# Designing a minibinder against a Rhizobium VapC toxin

Target, a type II toxin-antitoxin system VapC family toxin from an unclassified Rhizobium: MIVDSCILIDVSRGNQAALNFLLHQNERPAISMLTVVEVMRGVRKTSEETLFRALFEKMACVPVDLDISLRAGEYLRRYGPSHGVDLVDAVIASTAISMQKPLATLNLKHFPMFPDLARPY

Starting design, a 76-residue minibinder: SPSMEEVMEEVLELLEELKGDPRYEPAVKAYRRIVAAYRKHGDDDPVIIGLIFMQLLVLRLKIKEILERQRRRRRR

Computed backbone of the complex, before any changes:
């Protein structure tokens, strides 16, 4: 399962529904390397940074390869103007396709390429 | 670095100090859910342990902030 940053941020703020969701998956959560960038941009305290660094060293963090990049570019051309899909959204969506994994996110409108997407909690 | 068990013990002590505050009951519920998650999932996967530990540390911080505000009011 590819997990968007909003879910990890919810865990880091004490949201137990986010934790329960991740604990009930049959597989370890995986993230895009751009999710690491997005989360670390948002940290406000040294204690948060230390926790996320330790977590990301253990997580499956998927690098952005050429296949992911090419598909993300296609998503941006197709959905950028109409649905507000930004670079990070497009890369996350493309990563889920390349890994053949479902996507978990709270931001459903940003992922029109996944029409059956539902909020995980 | 403190262990999961060390932080669990610390949070129990902080909860005892929090008794009587309306945020006590929700904090106890949160603590119990975190401990249950650790007992069920905590043996083999460092990512899962890390996620659970992160929530425990947030709970500890929230309780400490409440108690610090209470101590400031009592001084003044």
């Amino acid at each position: 399962m590819i997990v968007d940053s909003c879910i990890l941020i919810d865990v880091s703020r004490g949201n137990q529904a986010a934790l329960n969701f991740l604990l009930h998956q049959n597989e370890r959560p995986a993230i895009s390397m751009l999710t690491v960038v997005e989360v670390m941009r948002g940290v406000r305290k040294t204690s948060e940074e230390t926790l996320f660094r330790a977590l990301f060293e253990k997580m499956a963090c998927v690098p952005v390869d050429l296949d992911i990049s090419l598909r993300a570019g296609e998503y941006l051309r197709r959905y950028g103007p109409s649905h507000g899909v930004d670079l990070v959204d497009a890369v996350i969506a493309s990563t889920a396709i390349s890994m053949q994994k479902p996507l978990a996110t709270l931001n459903l409108k940003h992922f029109p390429m996944f029409p059956d997407l539902a909020r995980p909690y | 670095s403190p262990s999961m068990e060390e932080v669990m013990e610390e949070v129990l002590e902080l909860l005892e100090e929090l008794k009587g505050d309306p945020r006590y009951e929700p904090a106890v519920k949160a603590y119990r859910r975190i401990v249950a998650a650790y007992r069920k999932h905590g043996d083999d996967d460092p990512v899962i342990i890390g996620l659970i530990f992160m929530q425990l540390l947030v709970l500890r911080l929230k309780i400490k902030e409440i108690l610090e505000r209470q101590r400031r009011r009592r001084r003044r």

The site was a largely helical surface, with target V11, L19, L22, L23, L51, F52 and L55 forming a hydrophobic patch bordered by polar residues such as R13, Q16, R28 and K58. The binder laid its third helix across this patch, supported by its second helix and the connecting loop. All structures and outcomes here were computed, and none was measured in an assay.

Each variant was built from and compared with the reference, the best design up to that point. Residues belong to the binder unless labelled as the target's.

## The hydrophobic face of helix 3

M54I was predicted to bind far worse than the starting design. M54 had rested against target S12, L51 and F52, whereas isoleucine met target L51 and L55. Binder L51 also lost target V11, although E65 gained a salt bridge to target K45. The shorter, branched side chain may have fitted less well in this context.

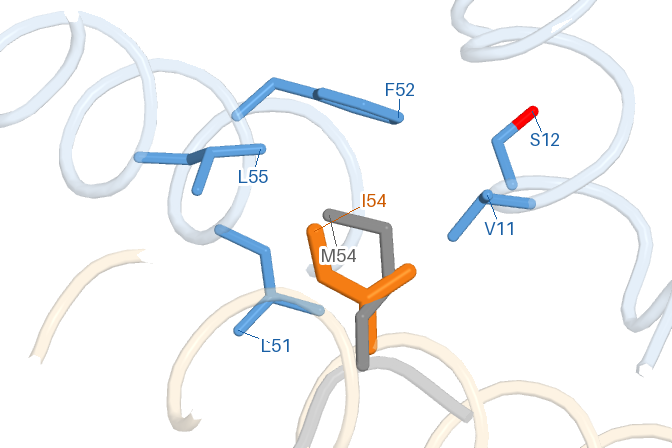
M54I near target S12, L51, F52 and L55, with the old side chain gray, the new one orange and target residues blue. These views use one predicted model apiece and draw its polar contacts as dashes; the text follows the consensus of the predictions, so the two can differ.

L51E was expected to reduce affinity sharply. The leucine had nestled among target V11, L22 and L55, and the variant could not be placed reliably. Burying a carboxylate among these hydrocarbon side chains was probably too costly.

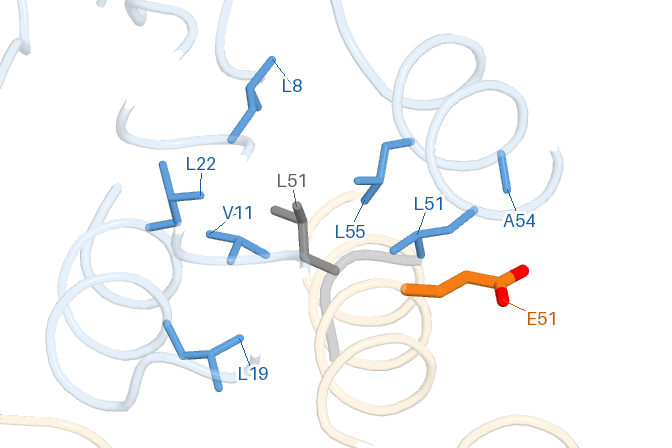
L51E among target V11, L22 and L55.

Pairing L57W with K62A gave a much worse binding prediction. L57 had leaned on target L51, while K62 only grazed target R13. No dependable binding mode emerged. The bulky tryptophan may have crowded the interface, but the swaps were not tested separately.

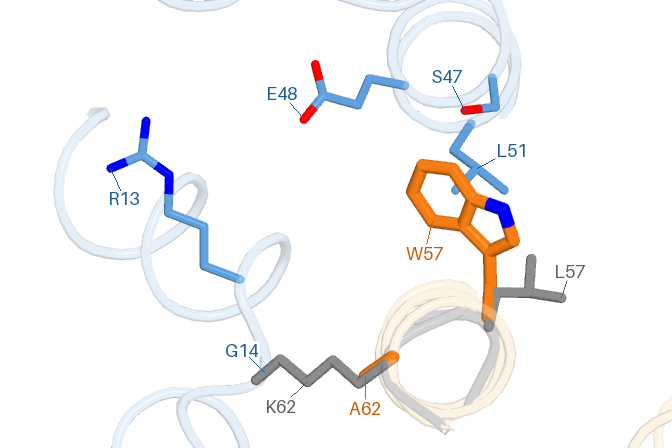
L57W and K62A overlaid on the reference pose, near target R13 and L51.

V47T was predicted to bind much worse. Valine had sat against target P29, K58 and M59, and with threonine the arrangement of the complex became uncertain. The two side chains are nearly the same shape, which suggests that a hydroxyl was unwelcome in place of a methyl.

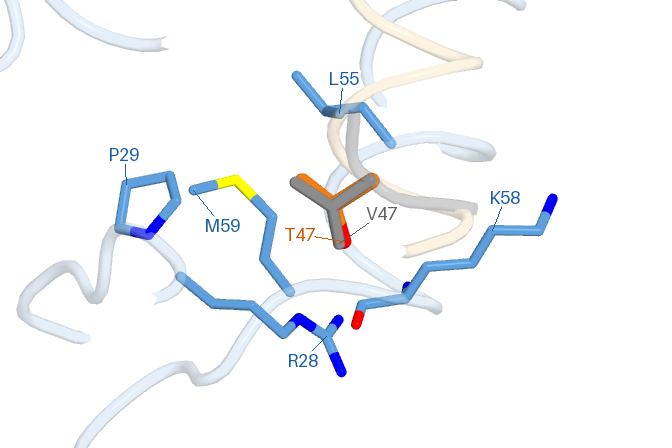
V47T overlaid on the reference pose, near target P29, K58 and M59.

## Around target Q16

R33K with E65L left predicted affinity about the same. On helix 2, lysine still lay against target Q16 but lacked the arginine's hydrogen bond to it. Position 65 made no lasting contact as either residue.

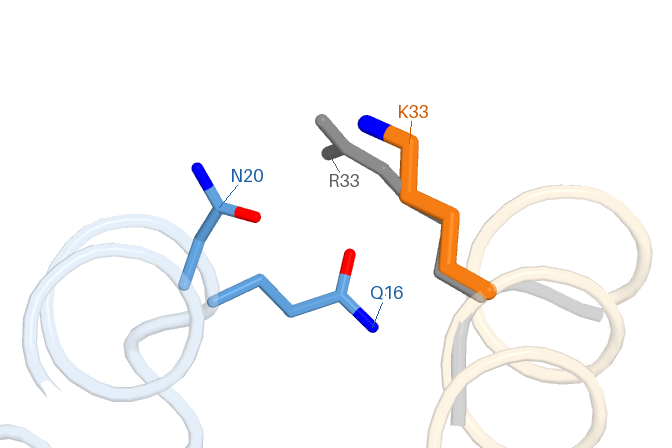
R33K beside target Q16 and N20.

The combination of M54F and Q55T was expected to reduce affinity greatly. M54 had filled the space by target S12, L51 and F52. Q55 had stretched along target V11, G14, Q16 and L19, hydrogen bonding to the backbone of target N15. The variant found no convincing fit, perhaps because of the rigid ring, the branched threonine or both.

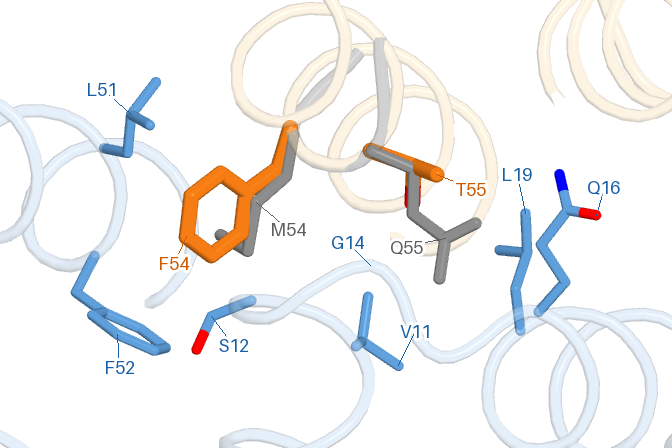
M54F and Q55T overlaid on the reference pose, near target S12, Q16, L19 and F52.

L51Y plus Q55R was also predicted to bind far worse, and its position on the target was unresolved. Both swaps added bulk to the middle of the interface, so crowding around target V11, L19 and L22 was a plausible cause.

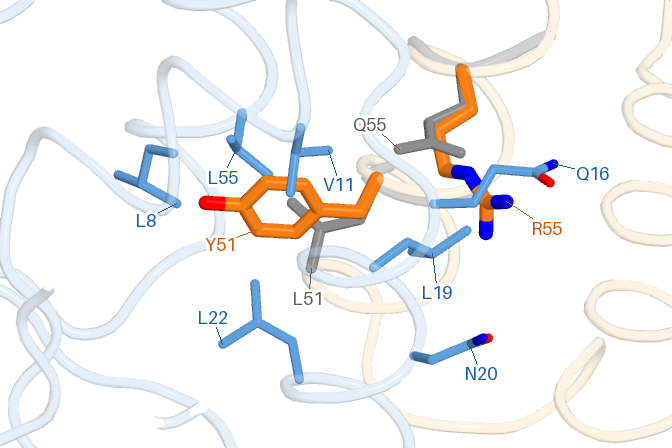
L51Y and Q55R overlaid on the reference pose, near target V11, Q16, L19 and L22.

R33N was expected to enhance affinity and became the reference. Asparagine kept the hydrogen bond to target Q16 without the arginine's packing, and V58 lost contact with target R13. The contacts alone did not explain the gain, though a short amide may form that bond with less loss of flexibility than arginine or lysine would.

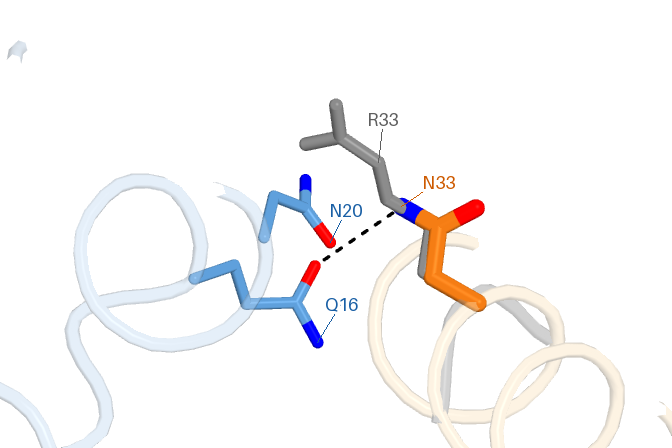
R33N beside target Q16 and N20.

## The connecting loop and the length of helix 3

A37L with D45P was predicted to bind far worse than the new reference. A37 had only brushed target L23, while D45 in the loop had formed a salt bridge with target R28. The variant had no well-defined placement. Proline removed the charge and may have strained the loop, but the larger leucine could also have interfered.

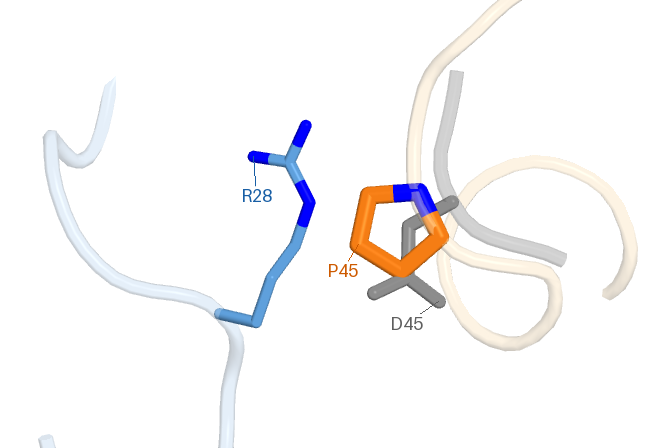
D45P overlaid on the reference pose, beside target R28.

Q55V together with R74G was expected to reduce affinity steeply, and gave no trustworthy model of the complex. Valine could not reproduce the hydrogen bonds that Q55 now made to the backbone of target V11 and N15, and its branching may have fitted poorly. R74 had no steady contact, although glycine could have loosened the end of the helix.

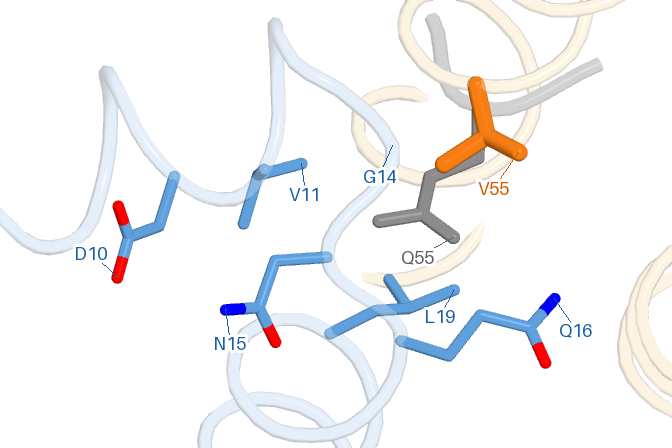
Q55V overlaid on the reference pose, near target V11, N15, Q16 and L19.

I48K combined with M54I was predicted to bind better, and both swaps were carried forward. Like the isoleucine before it, K48 packed against target L23, but it also hydrogen bonded to that residue's backbone. I54 kept target L51 and F52 while giving up target S12 and L55. V47 picked up target L55, and F53 reached target L51. Since M54I alone had fared badly in the starting design, its effect may have depended on K48 or N33.

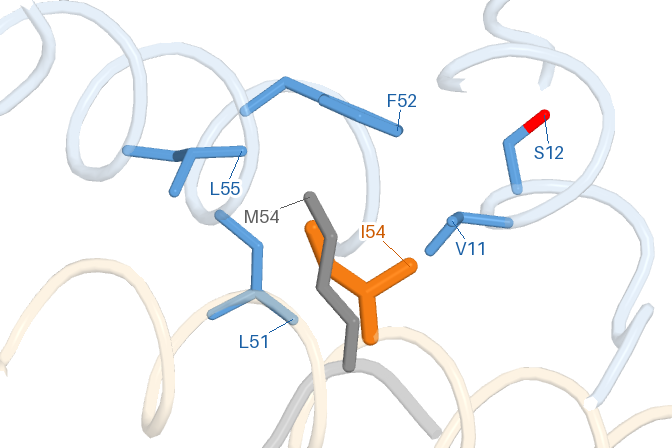
M54I near target S12, L51, F52 and L55.

D45P returned alongside L57I, and the pair was predicted to bind much worse. D45 had paired with target R28 and L57 had touched target L51, but the variant's contacts could not be assigned with confidence. A second large loss involving D45P cast suspicion on the proline without isolating it.

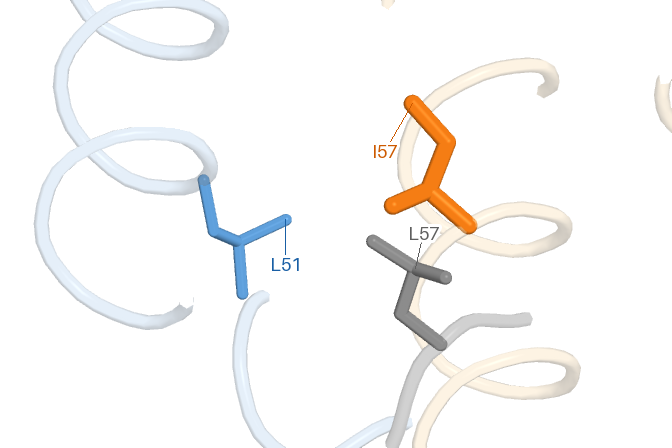
L57I beside target L51.

K48M with L57V made little difference to expected affinity. Methionine stayed against target L23 without the backbone hydrogen bond, valine still touched target L51, and I52 lost target L19. The lysine's bond therefore appeared dispensable, at least in this pairing.

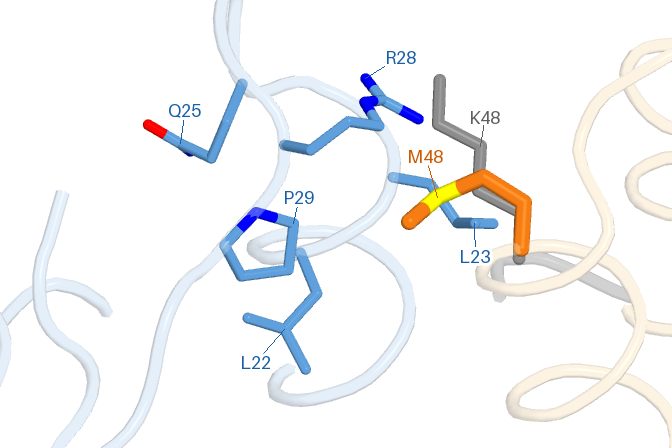
K48M near target L22, L23 and Q25.

F53Q with Q55A was expected to enhance affinity, and this variant became the reference. Q53 kept the phenylalanine's contact with target L51. A55 touched only target L19, giving up the glutamine's backbone hydrogen bonds and wider packing. Elsewhere, N33 gained a hydrogen bond to target N20, binder L51 reached target L23, and A30 traded its backbone bond to target Q16 for packing. V47 lost target L55, and I52 lost target L19.

Small, helix-favoring alanine may have let the binder settle in a way that threonine, valine and arginine had not. Every swap at position 55 came with a partner, however, so neither change here could take sole credit.

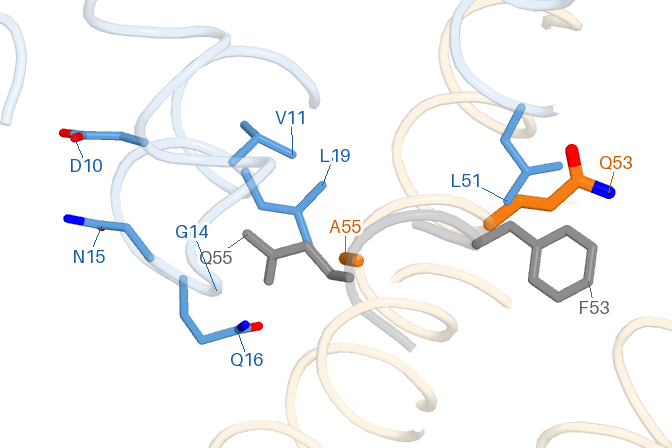
Q55A and F53Q near target V11, N15, Q16, L19 and L51.

## The rim near target L23 and P29

I52V plus K62R was predicted to bind about as well as the reference. Valine preserved the contact with target L23, while arginine dropped the lysine's hydrogen bond to the backbone of target R13. K48 gained a bond to the backbone of target Q25, which may have compensated.

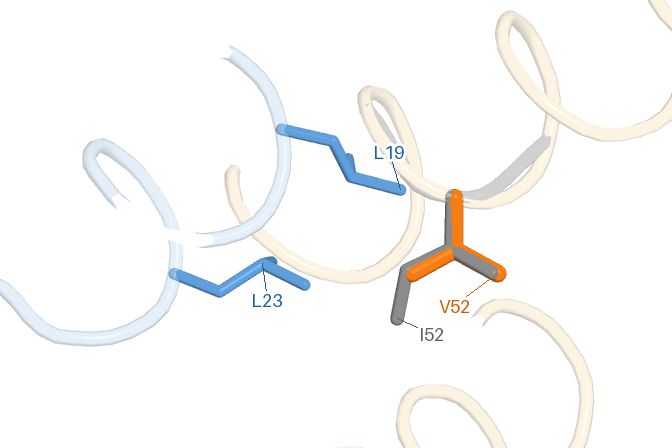
I52V beside target L19 and L23.

With P46E and V47L, expected affinity was essentially unchanged. Glutamate lay against target K58 as proline had. Leucine kept target P29, K58 and M59 and exchanged target R28 for target L55. The D45 salt bridge disappeared without an evident net cost.

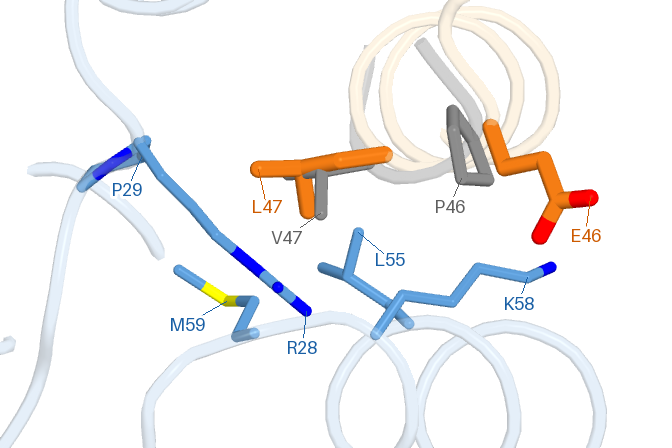
V47L and P46E near target R28, P29, L55, K58 and M59.

V47I likewise had no clear effect on predicted binding. Isoleucine matched the valine's contacts with target R28, P29, K58 and M59. D45 again lost its salt bridge, while K48 bonded to the backbone of target Q25. Position 47 seemed to accept a little extra size more readily than polarity.

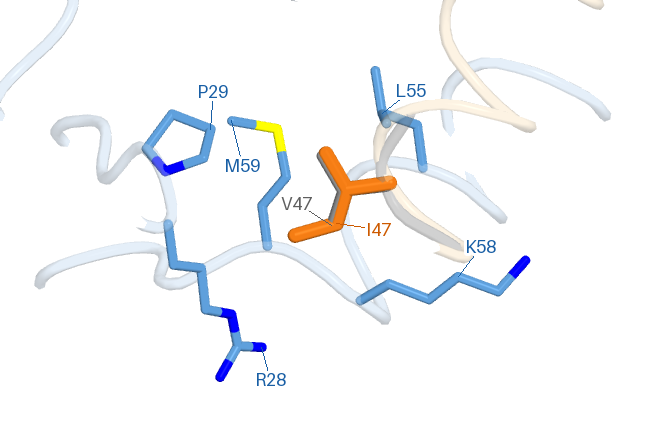
V47I near target R28, P29, K58 and M59.

## What the target favors

The best design overall carried R33N, I48K, F53Q, M54I and Q55A. It was predicted to bind far better than the start, with a confidently modelled interface.

Final sequence: SPSMEEVMEEVLELLEELKGDPRYEPAVKAYRNIVAAYRKHGDDDPVKIGLIQIALLVLRLKIKEILERQRRRRRR

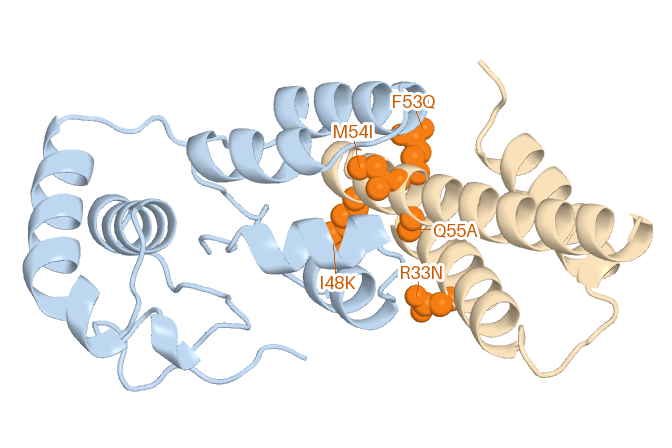
The final complex, with the target pale blue, the binder pale orange and the side chains that differ from the start as orange spheres.

The predictions favored a nonpolar core on helix 3. Leucine suited position 51, against target L22, L23 and L55, and valine, isoleucine or leucine suited position 47, against target P29 and M59. Isoleucine at 54 covered target L51, F52 and L55, but it was favorable only in combination with other swaps. Moderately sized aliphatic residues served at 52 and 57.

Around that core, the predictions favored asparagine at 33, facing target Q16 and N20, and a long side chain such as lysine or methionine at 48, over target L23. Alanine at 55, beside target L19, was favored together with glutamine at 53. The salt bridge from D45 to target R28 appeared optional.

The clearest things to avoid were a negative charge at 51 and a hydroxyl at 47. Paired swaps also argued, less directly, against aromatic rings at 51, 54 or 57, threonine, valine or arginine at 55, and proline at 45.